# Design review: a minibinder for an actinomycete lectin

The target was a lectin from Actinomycetes.

Target sequence: ATGQISGLGGKCVDVAAGGTANGTAVQLYDCNGTAAQQWSVGGDGTIRALGKCLDVASGGTANGTQVQLWDCNGSAAQQWATPAARDIVNPQADKCLDVTGGSAVNGARLQIWTCTGAANQKWTVTR

Starting binder: MLIKKFKYKNKEVVVVRPKDLPDHIFNFRYESDGEPLGVVSYKNGKYKYYGDEDSLKEEVLKVIK

Backbone model:
């Protein structure tokens, strides 16, 4: 199924400016119904928008590693688990999709961070 | 690459090691509709389950160990 992923402040996971270049920022933004906010959670472990994949930059595992849009390449940087506790986890890093700074401002970058259970790491995924 | 199939709650579950992923990540999903059911990783000699059901965890671990 394809749809929005919403989180902190009722805002959505968003591909910045609807850009499709590799490395395009993924951010929190007001839910607006555009293609930049339409995500498909795949049975192969990917989360896809605009023909590309949600990706941990450079396959990093450290807290604060940025999340971006990148060509789907089958790597562990593009593997996500979406358990019922509303976390989105990158198993390679054992870390959670996280709104940088914990504040629901438009344009806040998404990153991976140690799973804390806090609201900036809780997501509602369309399945 | 498909590793195994097994029945869980009257549905077939497939355990897959995606083709271009490191050896340490196993996805599993219902075969019929592809609904993702979770991931198991193997790191530092330990398996870690990212999913929602302890009984499914036990079945997947039997298959991949």

Every structure and effect described here came from computational prediction, and none was measured.

## The target's loops at G43, A76 and A84

Round 1 tried D20N/L21F/R29M/Y50K. Binder loop residues D20 and L21 lay against target G74, with L21 also covering S75, A76 and Q79. In the binder's strands, R29 hydrogen-bonded to the target's G43 backbone, while Y50 rested on target A81, V89 and P91 and bonded to D94. The variant was predicted to bind far more weakly, and no reliable pose emerged. Putting a charge on Y50's nonpolar patch was a plausible cause, though the substitutions could not be separated.

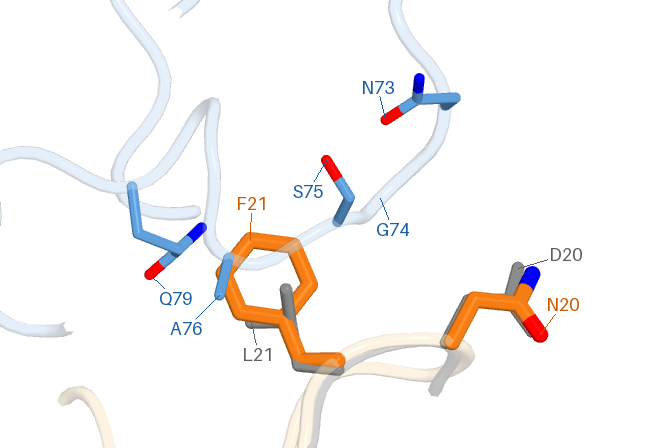
L21F and D20N overlaid on the earlier pose near target G74–A76 and Q79, with old side chains gray, new ones orange and target residues blue. In every panel, a dashed line is a polar contact in that particular model; the text counts only contacts that most of the models share.

Round 2 applied N27G/R29F/D52E. Binder N27 hydrogen-bonded to target Q79 and the D44 backbone, R29 to the G43 backbone, and D52 to the A84 backbone. The calculation strongly disfavored the combination and could not place it with confidence. Disturbing three polar attachments together may have been too much.

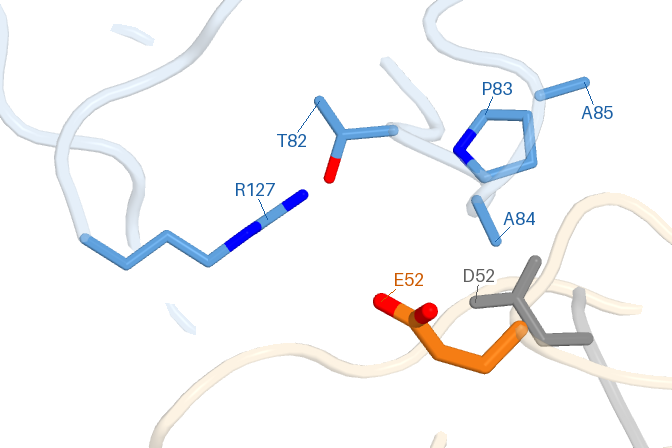
D52E beside target T82–A85.

Round 3 made Y49F, at a binder strand position with no persistent target contact. Predicted binding was essentially unchanged, so the starting design remained the incumbent. F49 did not engage the target either, suggesting that the hydroxyl mattered little.

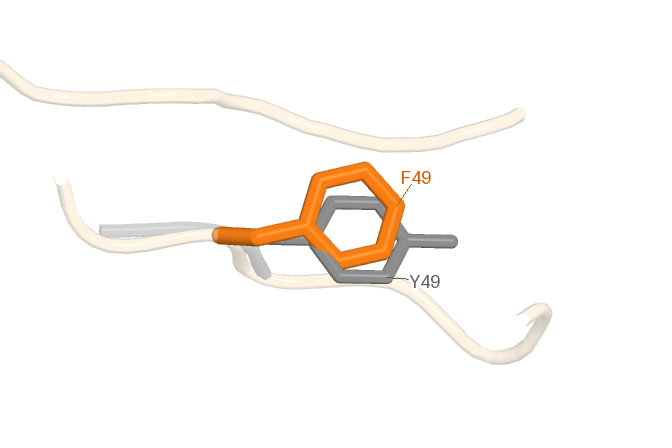
Y49F, with no target residue near enough to show.

Round 4 introduced P22K in the binder loop, where the proline touched target A76. The modelled interface improved, and this became the incumbent. K22 made no lasting contact, while binder P18 took over from L21 against target Q79. Removing proline's backbone constraint may have let the loop resettle, but the contacts gave no clear explanation.

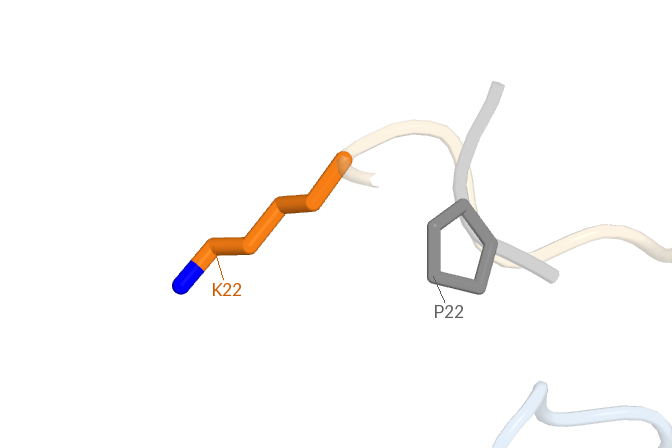
P22K, with the old binder overlaid on the new pose and no target residue within range.

## The target's surface from A81 to D94

Round 5 tested K48Y, replacing a binder strand lysine that formed a salt bridge with target D94. The variant was expected to be a weaker binder. Y48 found no stable partner, so the likely cost was the lost charge pair.

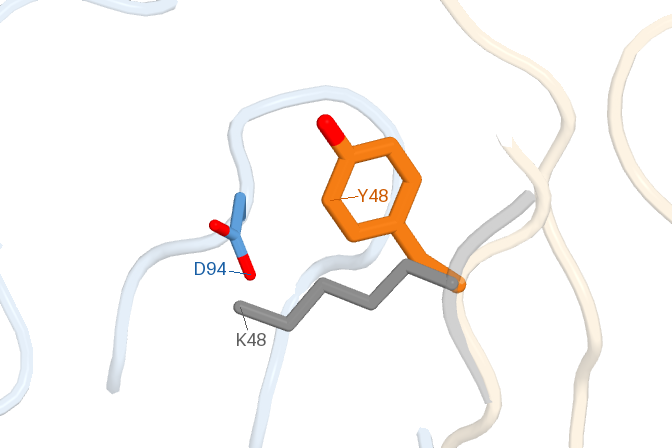
K48Y beside target D94.

In round 6, S41G replaced a binder strand serine that only grazed target P91. The substitution was expected to hurt. That contact faded, and binder K43 lost its hydrogen bond to the P91 backbone. Glycine may have loosened the strand.

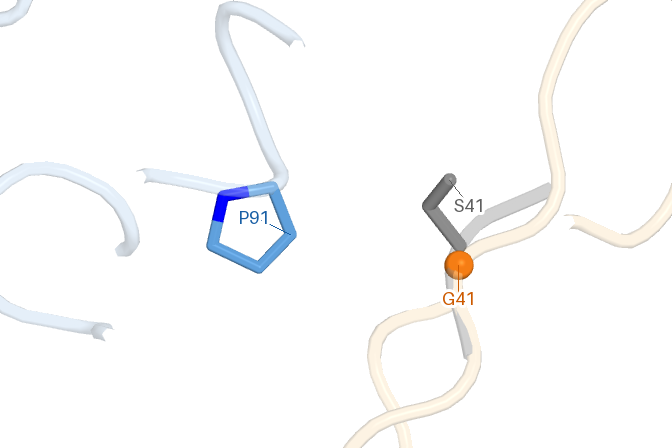
S41G beside target P91.

Round 7 tried K43L. This binder lysine lay against target Q92 and hydrogen-bonded to the backbones of P91 and Q92. The calculation showed no real preference, and the incumbent stayed. L43 kept only the packing on Q92, suggesting that the hydrogen bonds were dispensable or that better nonpolar contact offset them.

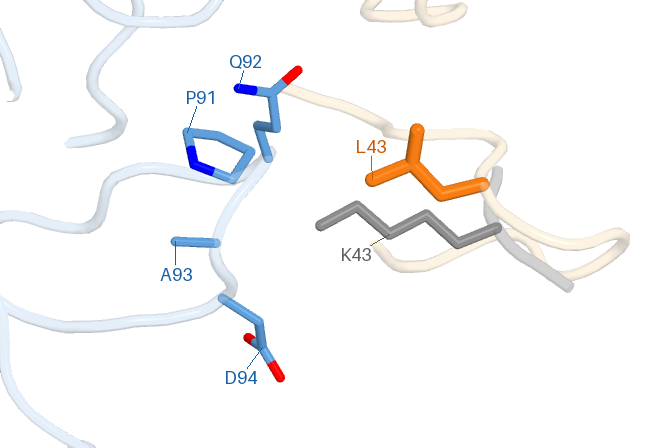
K43L beside target P91–D94.

Round 8 examined D52E alone. The binder's loop aspartate sat against target P83 and A84 and bonded to the A84 backbone. The modelled interface deteriorated. E52 retained the packing but lost the bond, probably because the extra methylene carried the carboxylate out of position.

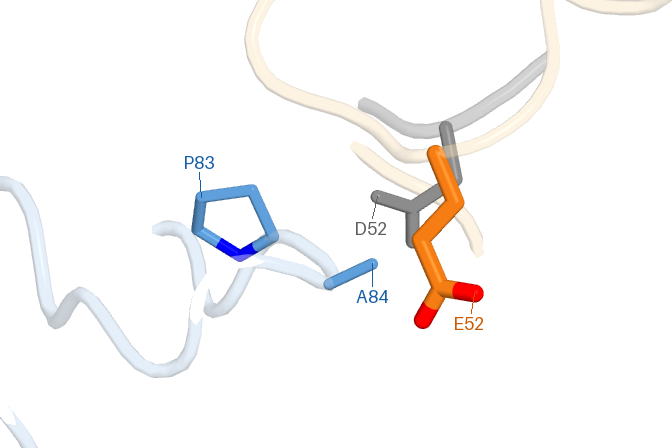
D52E beside target P83 and A84.

Round 9 made Y50F, removing the binder hydroxyl that bonded to target D94 from the ring covering A81, V89 and P91. The variant was predicted to bind more weakly. F50 still covered that patch and touched D94, but could offer the carboxylate no hydrogen bond, the likeliest reason for the decline. Binder K43 also lost some contact with target P91 and Q92.

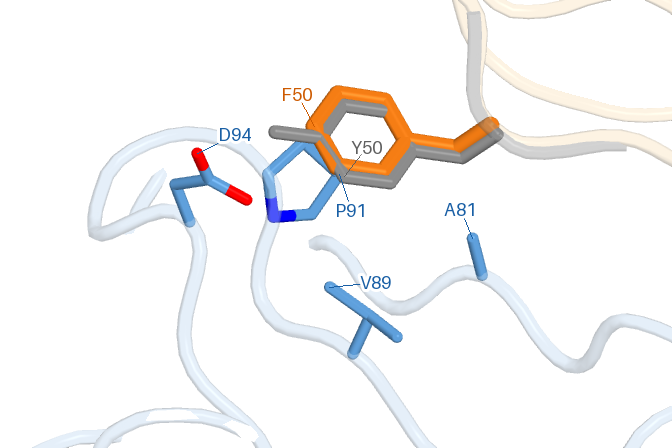
Y50F among target A81, V89, P91 and D94.

Round 10 returned with S41V to the binder serine at the edge of target P91. The calculation disfavored it. The valine packed against P91, and binder G34 gained a backbone bond to target G43, but binder K43 lost its P91 bond and its packing on Q92. The added bulk may have displaced this neighbor, although the contacts did not settle the cause.

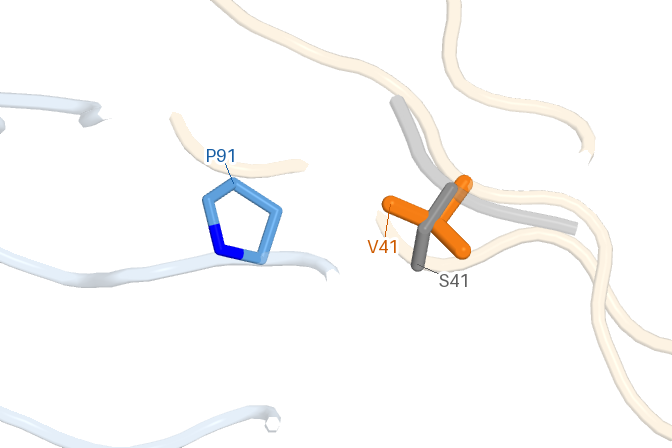
S41V beside target P91.

## The target's loops around the P91 patch

Round 11 combined K22P/N27A/R29F/G38Y. In the incumbent, K22 and G38 had no regular target contact, N27 brushed target G43–G45 and Q79, and R29 bonded to the G43 backbone. The variant was expected to be a much weaker binder, and its pose was uncertain. It undid the favored P22K and put a large ring in place of a strand glycine, but no single cause could be identified.

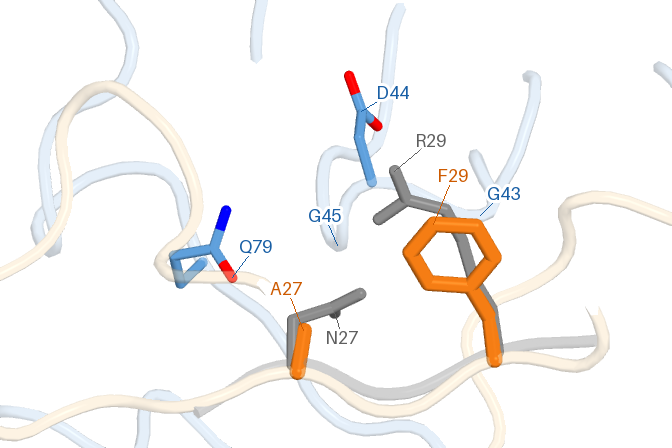
N27A and R29F overlaid on the earlier pose near target G43–G45 and Q79.

Round 12 tested D52Y, at the binder aspartate that touched target P83 and bonded to the A84 backbone. The modelled interface deteriorated sharply. Y52 packed on target T82 and P83 and hydrogen-bonded to T82, but left A84 behind. As with glutamate, a longer side chain apparently could not reproduce the aspartate's fit.

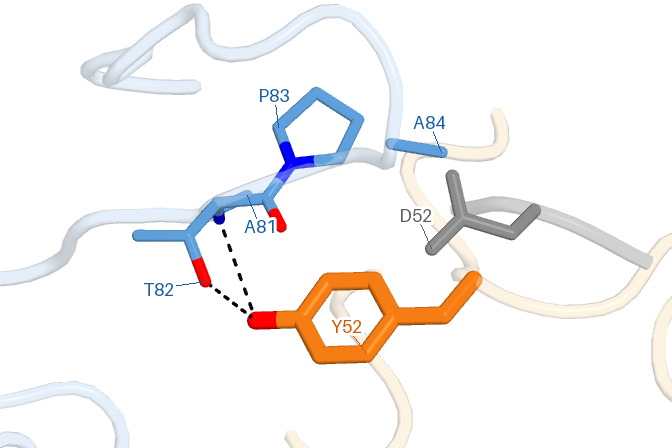
Round 12's D52Y beside target A81–A84.

Round 13 applied D20N/R29Q/K43R. Binder D20 skimmed target G74–A76, R29 bonded to the target's G43 backbone, and binder K43 bonded to the P91 and Q92 backbones. The set was predicted to bind more weakly. N20 remained marginal, R43 preserved the lysine's contacts, and Q29 touched target G43 without bonding to it. That was the clearest change, but it was not isolated as the cause.

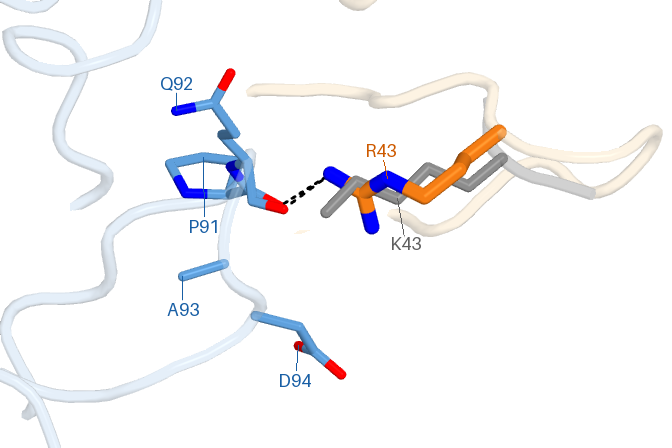
K43R beside target P91–D94.

Round 14 tried D20Y, where the binder aspartate made only glancing contact with target G74–A76. The substitution was expected to make little difference and was not kept. Y20 settled against target N73, G74 and S75, but covering this small, polar loop apparently earned little.

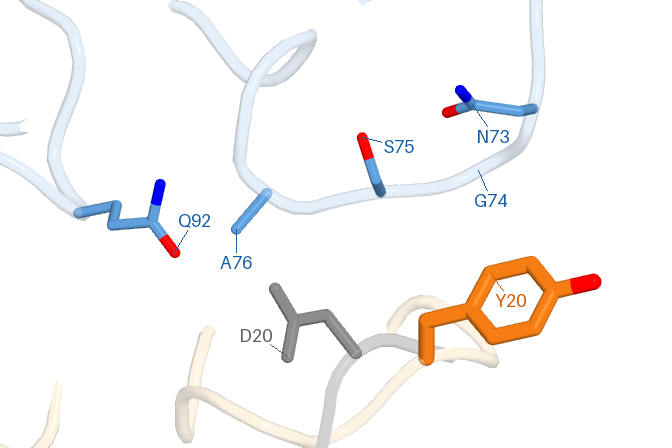
D20Y near target N73–A76 and Q92.

## The target's G43 loop and the surface around Q79

Round 15 introduced G34D, at a binder strand glycine that just reached target G43. The variant was predicted to bind more tightly and became the incumbent. D34 bonded to the G43 backbone through both its main chain and its side chain. Binder P36 gained contact with target V41, while R29 gave up its bond to G43. A glycine-rich loop leaves its backbone accessible, which probably suited a short polar partner.

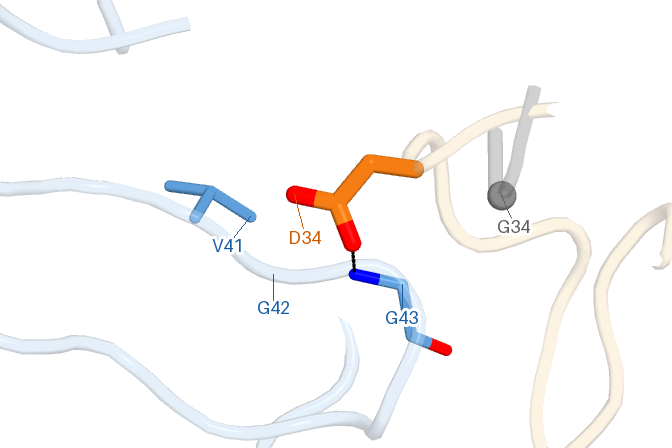
G34D beside target V41–G43.

Round 16 combined H24V/R29F/V39I. Binder H24 had no consistent target contact, R29 leaned on target G43, and V39 on target A81 and P91. The modelled interface improved greatly, giving a new incumbent. V24 stayed off the target, F29 lay against G43, and I39 extended to target W80. Binder D23, I25 and P36 gained contacts with target Q92, Q79 and G42, respectively. Fuller nonpolar packing was a plausible reason, though no substitution could be credited alone. R29F had appeared in two strongly disfavored sets, so its effect either depended on context or had been masked.

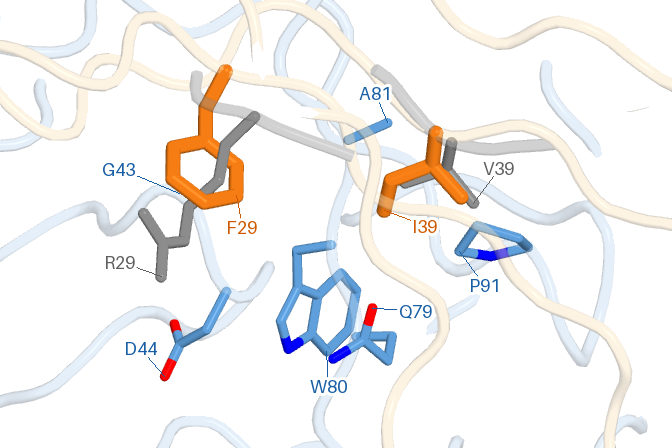
V39I and R29F near target G43, D44, Q79–A81 and P91.

Round 17 tested D23W/P36H/Y50I. Binder D23 touched target A76 and bonded to Q92, P36 rested on target V41 and G42, and Y50 covered the A81 patch while bonding to D94. The calculation strongly disfavored the set. W23 lay on target P91 and Q92, H36 shifted to G43 and G45, and I50 kept nonpolar contacts without the D94 bond. Binder D34 also lost its side-chain bond to target G43. Losing the D94 bond probably contributed, as Y50F suggested, but need not explain the whole decline.

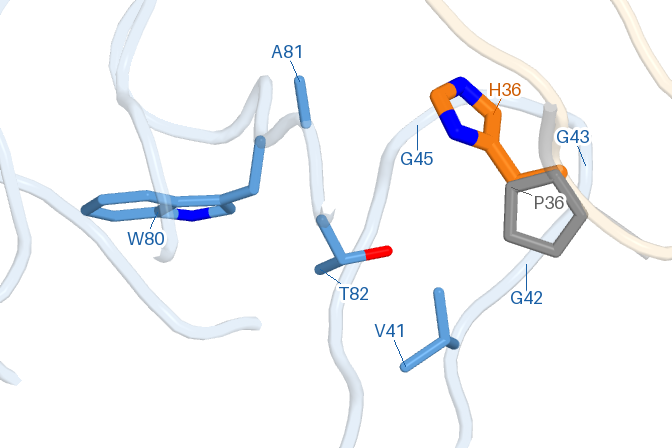
P36H near target V41–G43, G45 and W80–T82.

Round 18 applied K19E/L21I/I25W/S41V. Binder K19 made no sustained contact, L21 touched target S75 and A76, I25 touched Q79, and S41 grazed P91. The variant was expected to be a stronger binder and replaced the incumbent. W25 spanned target A76, Q79, P91 and Q92 and hydrogen-bonded to Q79, which I21 also reached. Binder D23 lost its A76 and Q92 contacts, E19 stayed clear, and binder V41 remained marginal. The broad indole, with its NH donor, was the most plausible contributor, though it was not tested alone. S41V, disfavored by itself earlier, may simply have been carried along.

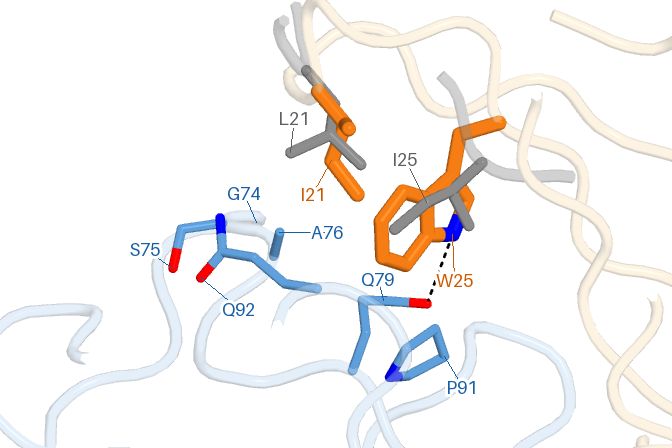
L21I and I25W near target G74–A76, Q79, P91 and Q92.

## What the target wants from a binder

The round 18 design was the best overall, with a confidently modelled interface and far tighter predicted binding than the start. It carried K19E/L21I/P22K/H24V/I25W/R29F/G34D/V39I/S41V.

Final binder: MLIKKFKYKNKEVVVVRPEDIKDVWFNFFYESDDEPLGIVVYKNGKYKYYGDEDSLKEEVLKVIK

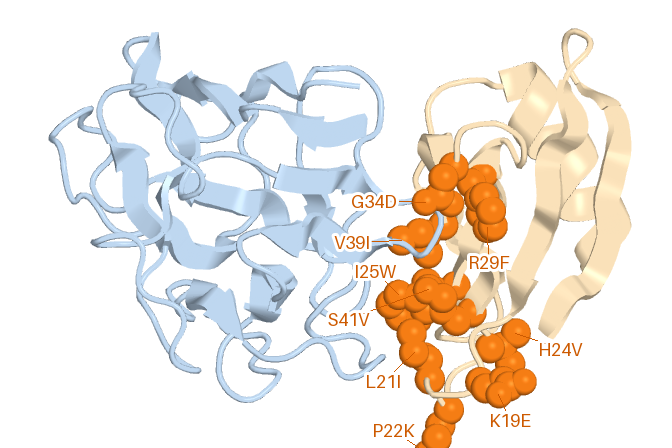
The final complex, with the target pale blue, the binder pale orange and side chains that differ from the start as orange spheres.

The predictions favored nonpolar packing bordered by precisely placed polar groups. The best evidence came from single substitutions. Binder position 50 needed tyrosine to cover target A81, V89 and P91 while bonding to D94, and lysine at 48 supplied that residue's charge partner. Aspartates at binder positions 34 and 52 suited the backbones of target G43 and A84, and lysine was preferred to proline at 22.

Support for binder I21 and W25 around target Q79, F29 over G43, and I39 on A81 and P91 came only from combinations. Binder N27, bonded to target D44 and Q79, and P36, on target V41–G43, were changed only within strongly disfavored sets, so keeping them was the cautious choice. Binder positions 20, 43 and 49 tolerated the single substitutions tried.

The calculation argued against removing either partner of target D94, lengthening binder residue 52, or putting glycine or, on its own, valine at binder position 41. Extra contact did not reliably improve predicted binding, especially when it came at the expense of a well-placed hydrogen bond.